# Tuning a nanobody against a type 11 methyltransferase

The target was a Bacteroidota protein annotated as methyltransferase type 11, and the sequence used may be a single domain of it. The binder was a 119-residue nanobody (VHH).

Target sequence: MKTVEIFKTDVRDEKNACKIIKFLLAKYNNVYKINFDLEDEDNILRVEANRTEIKIRDIIQTVVGLGYRCERIK

Starting nanobody: QVQLVESGGGLVQPGGSLRLSCAASGSSISNIVVGWYRQAPGEQRESVASMALFDLILYADSVKGRFTISRDNAKNTVALQMNSLKPEDTAVYYCHARRSTDDSRVDYWGQGTQVTVSS

The predicted pose of the binder on its target:
Amino acid sequence: MKTVEIFKTDVRDEKNACKIIKFLLAKYNNVYKINFDLEDEDNILRVEANRTEIKIRDIIQTVVGLGYRCERIK
Amino acid sequence: QVQLVESGGGLVQPGGSLRLSCAASGSSISNIVVGWYRQAPGEQRESVASMALFDLILYADSVKGRFTISRDNAKNTVALQMNSLKPEDTAVYYCHARRSTDDSRVDYWGQGTQVTVSS
């Protein structure tokens, strides 16, 4: 079963987005598919999981700890 | 609120070294993002080095291997060790701190310290 969570962020450039993706993938042992849609006005972070729980609060706190806003979109 | 005061700028010859220091007050810097930016005349302010939580340190490609950022949480200070300085490093260097939440971001800036690399 695939689940998807999306987050509004203030990440605005591809270099920082790439670094954030690499950090998150390493932190979660590559179990998630992660990408940004920076063309969206909300600078969407998308996290997809297959058969594993998405640790929503932990992701938010991690992105915030990297210096960005990160708010879950239902 | 966080107040930032830089020191350590000056004039140095190419190949030389400088150590910038930033004293923070008002709040602890132990759990926020800290860093250094620089702005040369006619250029936009650019990130030089940053230290986020989780031991993540990022450097601009132009300074990798030459500059080292560090943080002393007990003294509430941030430092930038700059080695092998080049004329292209000439700029005003700003201490920066950023406090974020899920829906807000606040940036704090020092006044800046001039670094000049010239013969």
């Amino acid at each position: 079963m695939k689940t998807v969570e999306i987050f509004k962020t203030d990440v605005r450039d591809e270099k920082n987005a790439c670094k954030i993706i690499k950090f998150l993938l390493a932190k979660y042992n590559n179990v998630y598919k992660i990408n940004f849609d920076l063309e969206d006005e909300d600078n969407i972070l998308r996290v997809e999981a297959n058969r594993t729980e998405i640790k929503i609060r932990d992701i938010i706190q991690t992105v915030v700890g990297l210096g960005y806003r990160c708010e879950r979109i239902k | 609120q966080v107040q930032l005061v830089e020191s350590g700028g000056g004039l140095v010859q190419p190949g030389g070294s400088l150590r910038l220091s930033c004293a923070a007050s008002g709040s602890s810097i132990s759990n926020i993002v800290v860093g250094w930016y620089r702005q040369a005349p006619g250029e936009q302010r650019e990130s030089v080095a940053s230290m986020a939580l989780f031991d993540l340190i990022l450097y601009a490609d132009s300074v990798k291997g030459r500059f080292t950022i560090s943080r002393d949480n007990a003294k509430n200070t941030v430092a930038l060790q700059m080695n092998s300085l080049k004329p292209e490093d000439t700029a005003v260097y700003y201490c920066h701190a950023r406090r974020s939440t899920d829906d807000s971001r606040v940036d704090y800036w020092g006044q800046g310290t001039q670094v000049t690399v010239s013969s």

The site on the target spanned two helical stretches (K15 to F23 and R57 to L66), the loop from G67 to R69, the strand residues C70 and E71, and the loop residues D10 and R12. Numbering runs sequentially along each chain and follows no antibody scheme.

All structures and effects described here are a model's predictions, unverified by measurement. The starting nanobody, which could not be placed reliably on the target, served as the first lead. In each round a script made swaps in the current lead, and they were carried forward only if the variant ranked higher.

## Round 1: L56Y and D102E

L56Y in CDR2 with D102E in CDR3 was predicted to benefit binding relative to the starting nanobody. A defined pose emerged, with Y56 against target F23 and L66. E102 rested on target I60 and formed a backbone-to-backbone hydrogen bond with target C70. An aromatic ring plausibly suited the hydrophobic patch between the helices, though neither swap could be credited alone. The pair became the current lead.

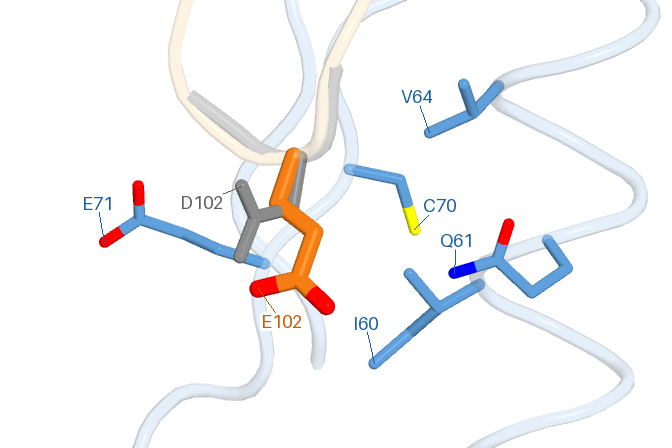
D102E, with the old side chain in gray, the new one in orange, and target I60, Q61, V64, C70 and E71 in blue. Here and below, any dashes link polar atoms that lie close in one sampled model; the discussion ignores those that don't recur across predictions.

## Round 2: A52L and S100T

The binder bearing A52L in CDR2 and S100T in CDR3 was expected to stick to the target about as well as the current lead. L52 touched target L66, as alanine had. T100 kept serine's hydrogen bond to the target G67 backbone and extended its packing from target G67 and Y68 to V64 and R69, while binder D103 met target E71. The added contact brought no evident gain, and neither swap was kept.

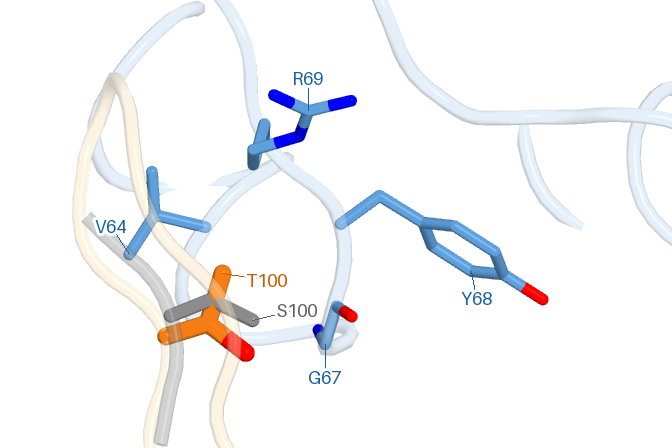
S100T beside target V64, G67, Y68 and R69.

## Round 3: S100L

Versus the current lead, the S100L variant was predicted to be the weaker binder. Leucine lay against target V64, G67 and Y68 but had no hydroxyl to bond with G67. Binder R98 also stopped packing against target G67, and binder E102 lost its backbone bond to target C70, suggesting that the larger side chain had nudged CDR3 out of place. Serine stayed.

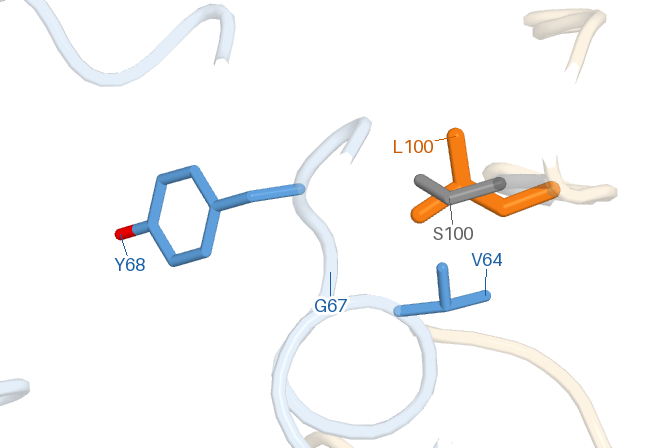
S100L with target V64, G67 and Y68.

## Round 4: Y56E

The modelled complex with the Y56E variant held together far less tightly than that of the current lead. Tyrosine had covered target F23 and L66, whereas with glutamate the nanobody had no dependable placement. Burying a carboxylate against those nonpolar side chains would probably cost hydration and return little. The swap was dropped.

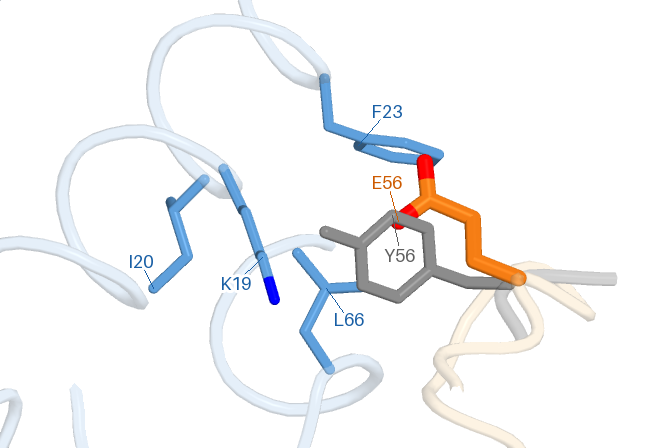
Y56E laid onto the earlier design's pose, near target K19, I20, F23 and L66.

## Round 5: Y56R

Y56R seemed to diminish predicted affinity sharply. Once again the ring's contacts with target F23 and L66 gave way to an uncertain pose. Since both charges had fared badly, the patch appeared to need a largely nonpolar partner. The current lead kept Y56.

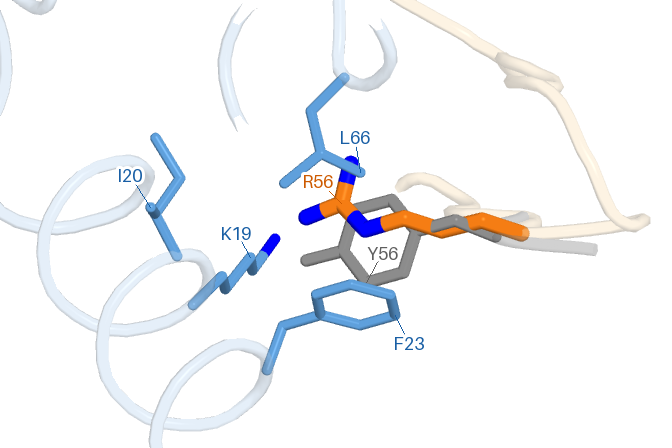
Y56R superimposed on the earlier design's pose, with target K19, I20, F23 and L66.

## Round 6: F54Y

F54Y in CDR2 was computed to be beneficial for binding relative to the current lead. Phenylalanine had sat against target F23, T62 and G65. Tyrosine kept those contacts and also reached target L66, although a backbone hydrogen bond from binder D103 to target R69 disappeared. The new hydroxyl had no identified bonding partner, so better seating of the ring may have been the reason. This variant became the current lead.

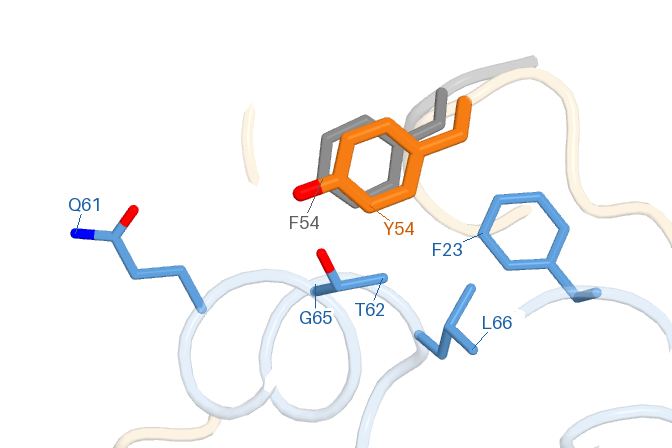
F54Y among target F23, Q61, T62, G65 and L66.

## Round 7: S100A

The binder bearing S100A was predicted to hold the target about as well as the current lead. Alanine gave up the hydrogen bond to the target G67 backbone but nestled against G67 and Y68. That bond therefore looked dispensable, which pointed to bulk as leucine's problem in round 3. With no gain, S100 remained.

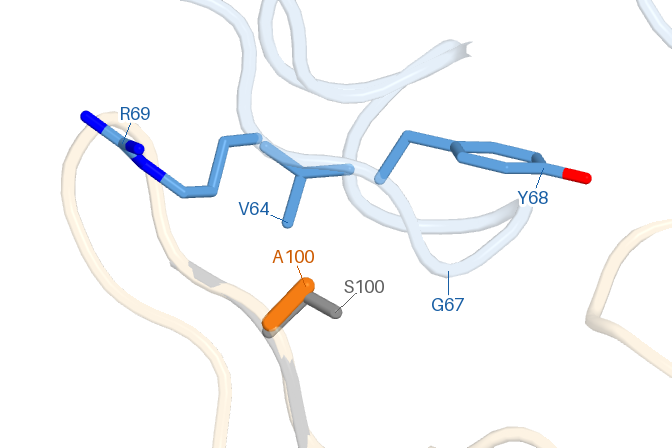
S100A next to target V64, G67, Y68 and R69.

## Round 8: A52S and R98T

Against the current lead, the variant with A52S and the CDR3 swap R98T was modelled as much the weaker binder. A52 had touched target L66, and R98 had leaned on target G67 and bonded to its backbone. The variant had no trustworthy pose. A hydroxyl beside a nonpolar patch or a short, branched residue in CDR3 could have been responsible, and both were discarded.

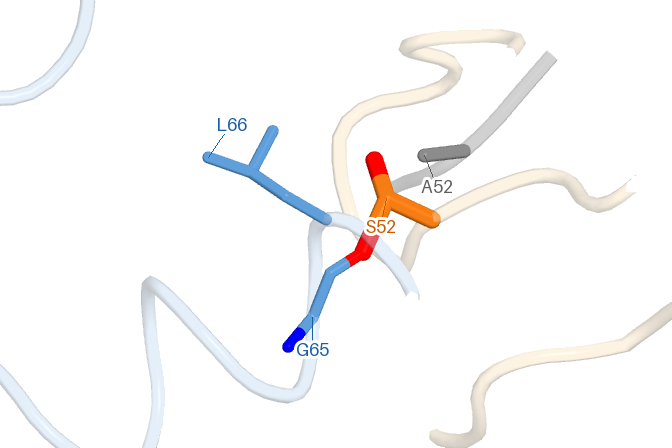
A52S near target G65 and L66.

## Round 9: A52G and Y56L

The complex carrying A52G and Y56L was predicted to be far looser than that of the current lead. G52 lost alanine's contact with target L66 and only grazed G65. L56 still met target F23 and L66, and binder V33 picked up target G67. The missing methyl, a more flexible CDR2 or the loss of the flat ring might each have mattered. Neither swap was retained.

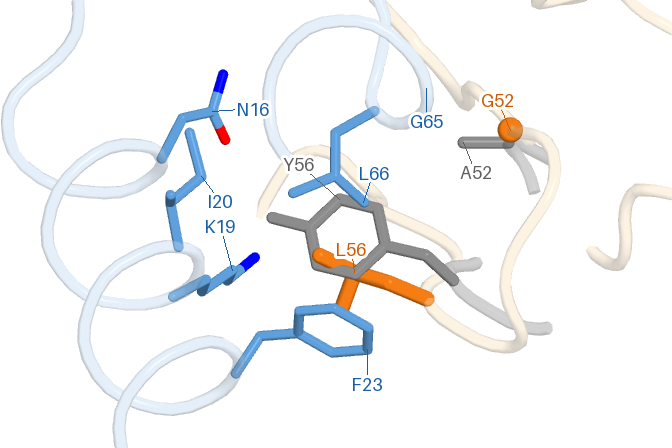
Y56L and A52G with target N16, K19, I20, F23, G65 and L66.

## Round 10: R105L

In the model, R105L in CDR3 seemed to reduce affinity greatly. Arginine had formed a salt bridge with target D10 and lain against R69, despite the nearby positive charge of target R12. With leucine, the nanobody could no longer be placed with confidence. The salt bridge probably helped anchor this edge of the interface, so far as a single swap could show. R105 stayed.

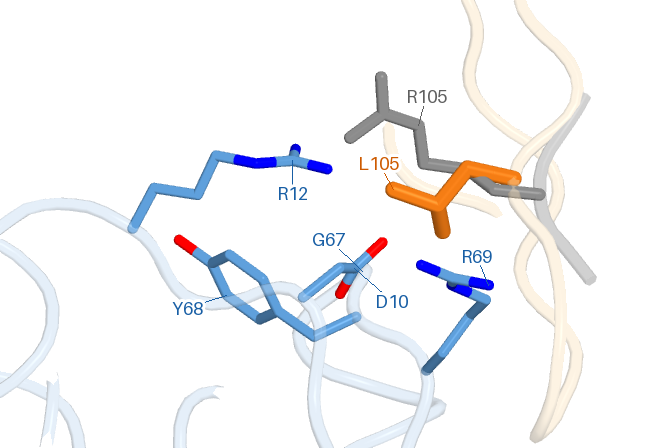
R105L laid onto the earlier design's pose, beside target D10, R12, G67, Y68 and R69.

## Round 11: Y56W and S100Y

Y56W with S100Y was expected to be highly detrimental to binding relative to the current lead. Y56 had contacted target F23 and L66, and S100 had bonded to target G67, but the variant found no settled pose. Crowding at position 100 would agree with round 3, although the larger tryptophan ring may also have fitted poorly. The pair was dropped.

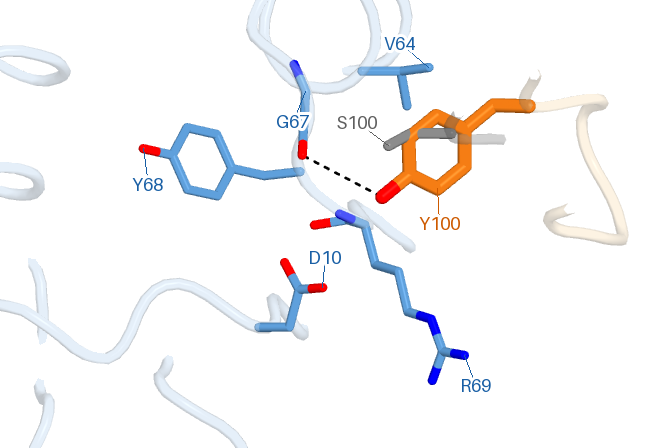
S100Y with target D10, V64, G67, Y68 and R69.

## Round 12: A52P and Y56M

The binder bearing A52P and Y56M was computed to stick far worse than the current lead. P52 still touched target L66, and M56 still reached target F23 and L66. Binder Y54 even gained a hydrogen bond to the target Q61 backbone, and binder K64 no longer sat near the like-charged target K19. These contacts did not explain the decline. Backbone strain from proline and loss of the aromatic ring were both possible causes, and neither swap was kept.

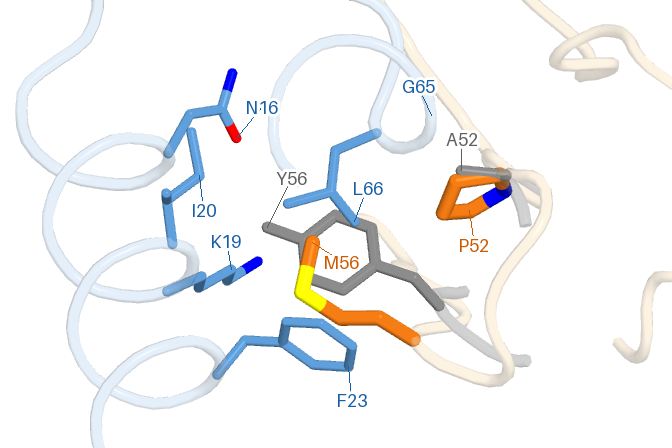
Y56M and A52P near target N16, K19, I20, F23, G65 and L66.

## Round 13: R98L

Versus the current lead, the R98L variant was predicted to be about an equally good binder. Leucine stayed against target G67 while losing arginine's hydrogen bond to its backbone. Neither that bond nor the charge appeared essential, perhaps because leucine could stand in for arginine's aliphatic stem. The lead was unchanged.

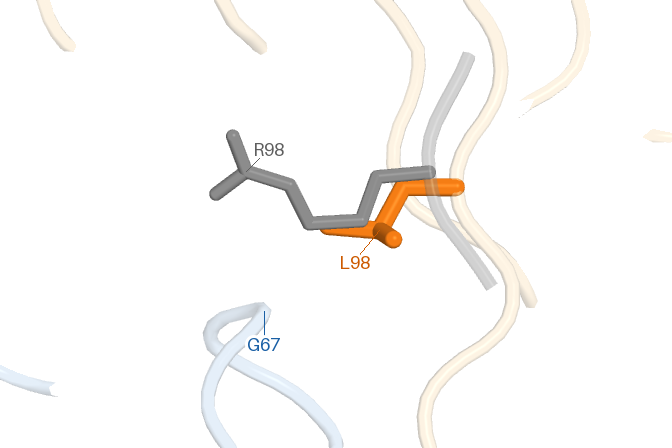
R98L beside target G67.

## Round 14: E102F

The computed complex with the E102F variant was far less tight than that of the current lead. The backbone bond to target C70 survived, but the side chain left target I60 for E71, and binder Y54 lost touch with target L66. The rigid ring may have been unable to lie where glutamate had, shifting the nanobody enough to disturb CDR2. E102 was retained.

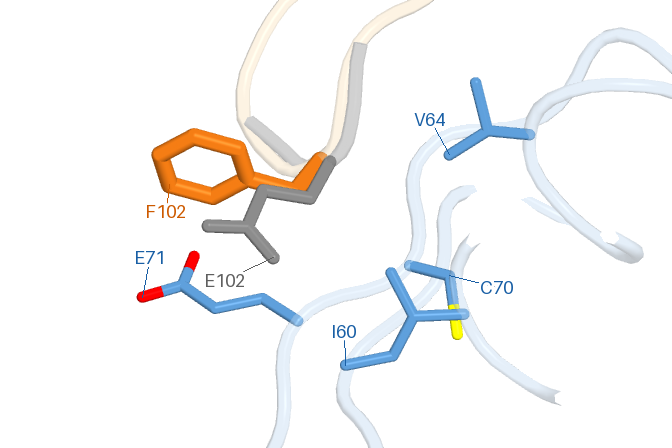
E102F with target I60, V64, C70 and E71.

## Round 15: L53F

L53F in CDR2 appeared to lower modelled affinity steeply. Like leucine, phenylalanine rested on target G65 and shared a backbone-to-backbone hydrogen bond with it, so the contacts offered no explanation. The swap was rejected.

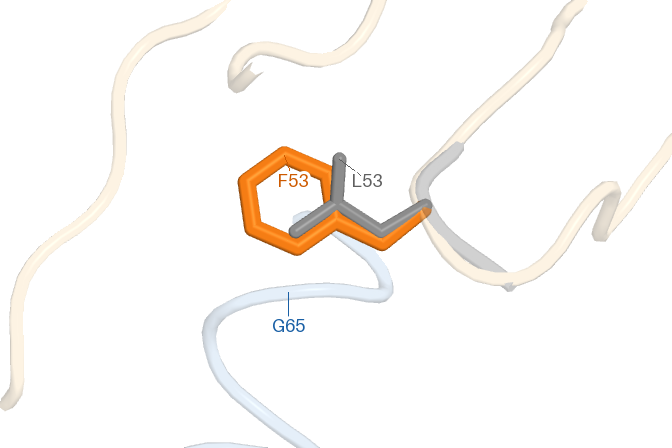
L53F next to target G65.

## Round 16: D103I

D103I in CDR3 was predicted to favor binding relative to the current lead. Aspartate had only brushed target R69 and E71. Isoleucine settled against E71, and the neighboring binder E102 gained a salt bridge with target R57. Removing a negative charge near a target glutamate plausibly let this part of the loop sit closer. The variant became the current lead.

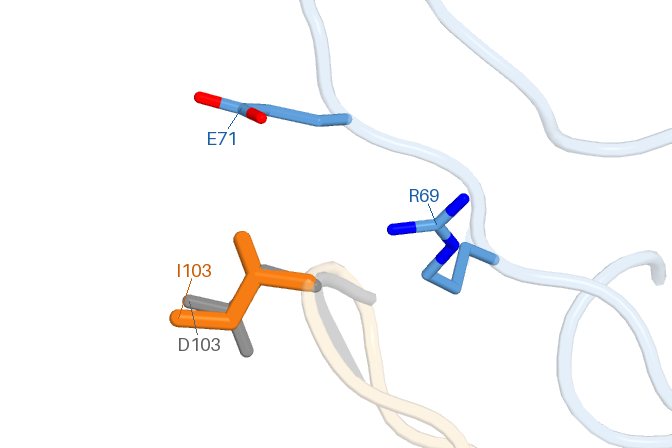
D103I with target R69 and E71.

## Round 17: L53P

The binder bearing L53P was expected to stick less well than the current lead. Leucine's backbone bond to target G65 vanished, leaving only a glancing contact, consistent with proline having no amide hydrogen to donate. Binder Y54 also lost target G65 and binder R98 lost its bond to target G67, although binder V33 gained contact with target L66. L53 stayed.

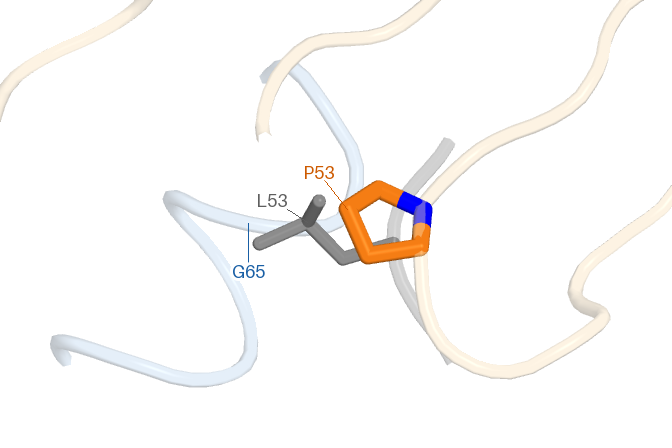
L53P beside target G65.

## Round 18: A52F and R98N

Compared with the current lead, the A52F and R98N variant was computed to be a far weaker binder. F52 remained on target L66, and N98 touched target G67 without arginine's hydrogen bond. Two salt bridges broke, binder D61 to target K15 and binder E102 to target R57. Binder R105 gained contacts with target G67 and R69, and binder K64 moved clear of target K19. Such scattered changes suggested that the whole nanobody had shifted, but did not single out either swap. Both were dropped.

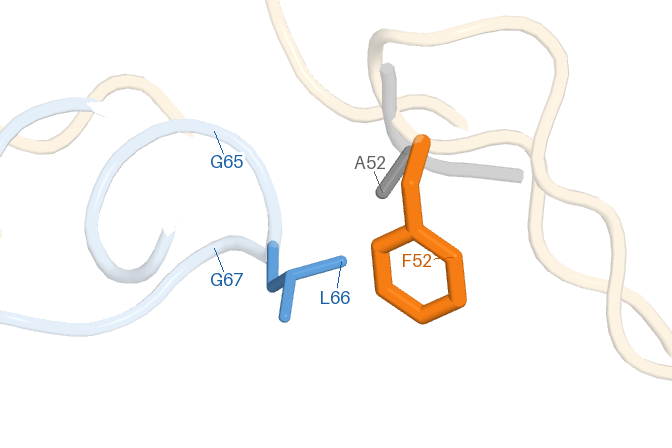
A52F near target G65, L66 and G67.

## Round 19: Y56F and I103Y

Y56F with I103Y seemed to leave predicted affinity about intact. F56 kept target F23 and L66 and added K19 and I20. Y103 lay against target E71, as isoleucine had, and made a backbone hydrogen bond to target R69. Unless the swaps offset each other, the hydroxyl at position 56 was unnecessary. The current lead stood.

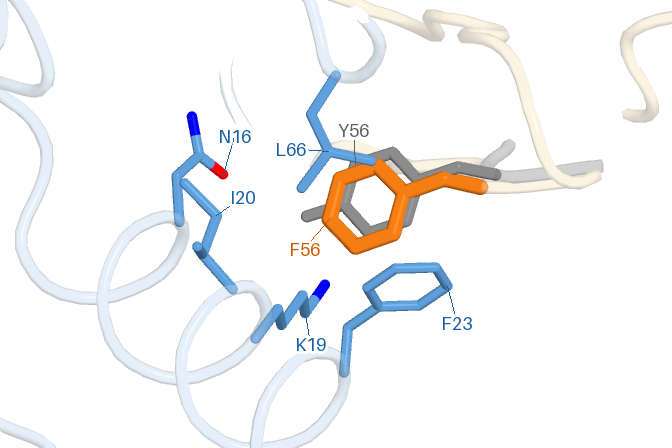
Y56F among target N16, K19, I20, F23 and L66.

## The final design

The best design was the lead from round 16, carrying F54Y, L56Y, D102E and D103I. It ranked far above the starting nanobody, and its interface was predicted with moderate confidence.

Final sequence: QVQLVESGGGLVQPGGSLRLSCAASGSSISNIVVGWYRQAPGEQRESVASMALYDYILYADSVKGRFTISRDNAKNTVALQMNSLKPEDTAVYYCHARRSTEISRVDYWGQGTQVTVSS

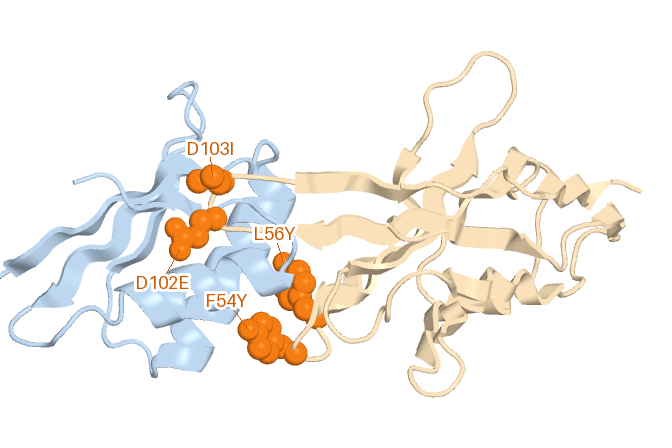
The whole final complex, with the target in pale blue, the binder in pale orange and the side chains that differ from the start as orange spheres.

## What this target wants from a binder

The predictions favored aromatic CDR2 side chains over target F23 and L66: tyrosine at binder position 54, and tyrosine or perhaps phenylalanine at 56. Leucine was preferred at 53, where the backbone bonded to target G65. Alanine sufficed at 52 and leucine seemed tolerated, but that position was never varied alone.

In CDR3, the predictions favored glutamate at 102, which engaged target R57, I60 and C70, and an uncharged, hydrophobic residue at 103 against target E71. They also favored arginine at 105 opposite target D10, a small residue at 100, and arginine or leucine at 98. At the rim, binder L58 met target K19 and framework D61 paired with target K15, though neither was tested.

The changes to avoid, by these predictions, were a charge at binder position 56, phenylalanine or proline at 53, bulk at 100, phenylalanine at 102 and leucine at 105. Extra contacts alone did not reliably improve a design.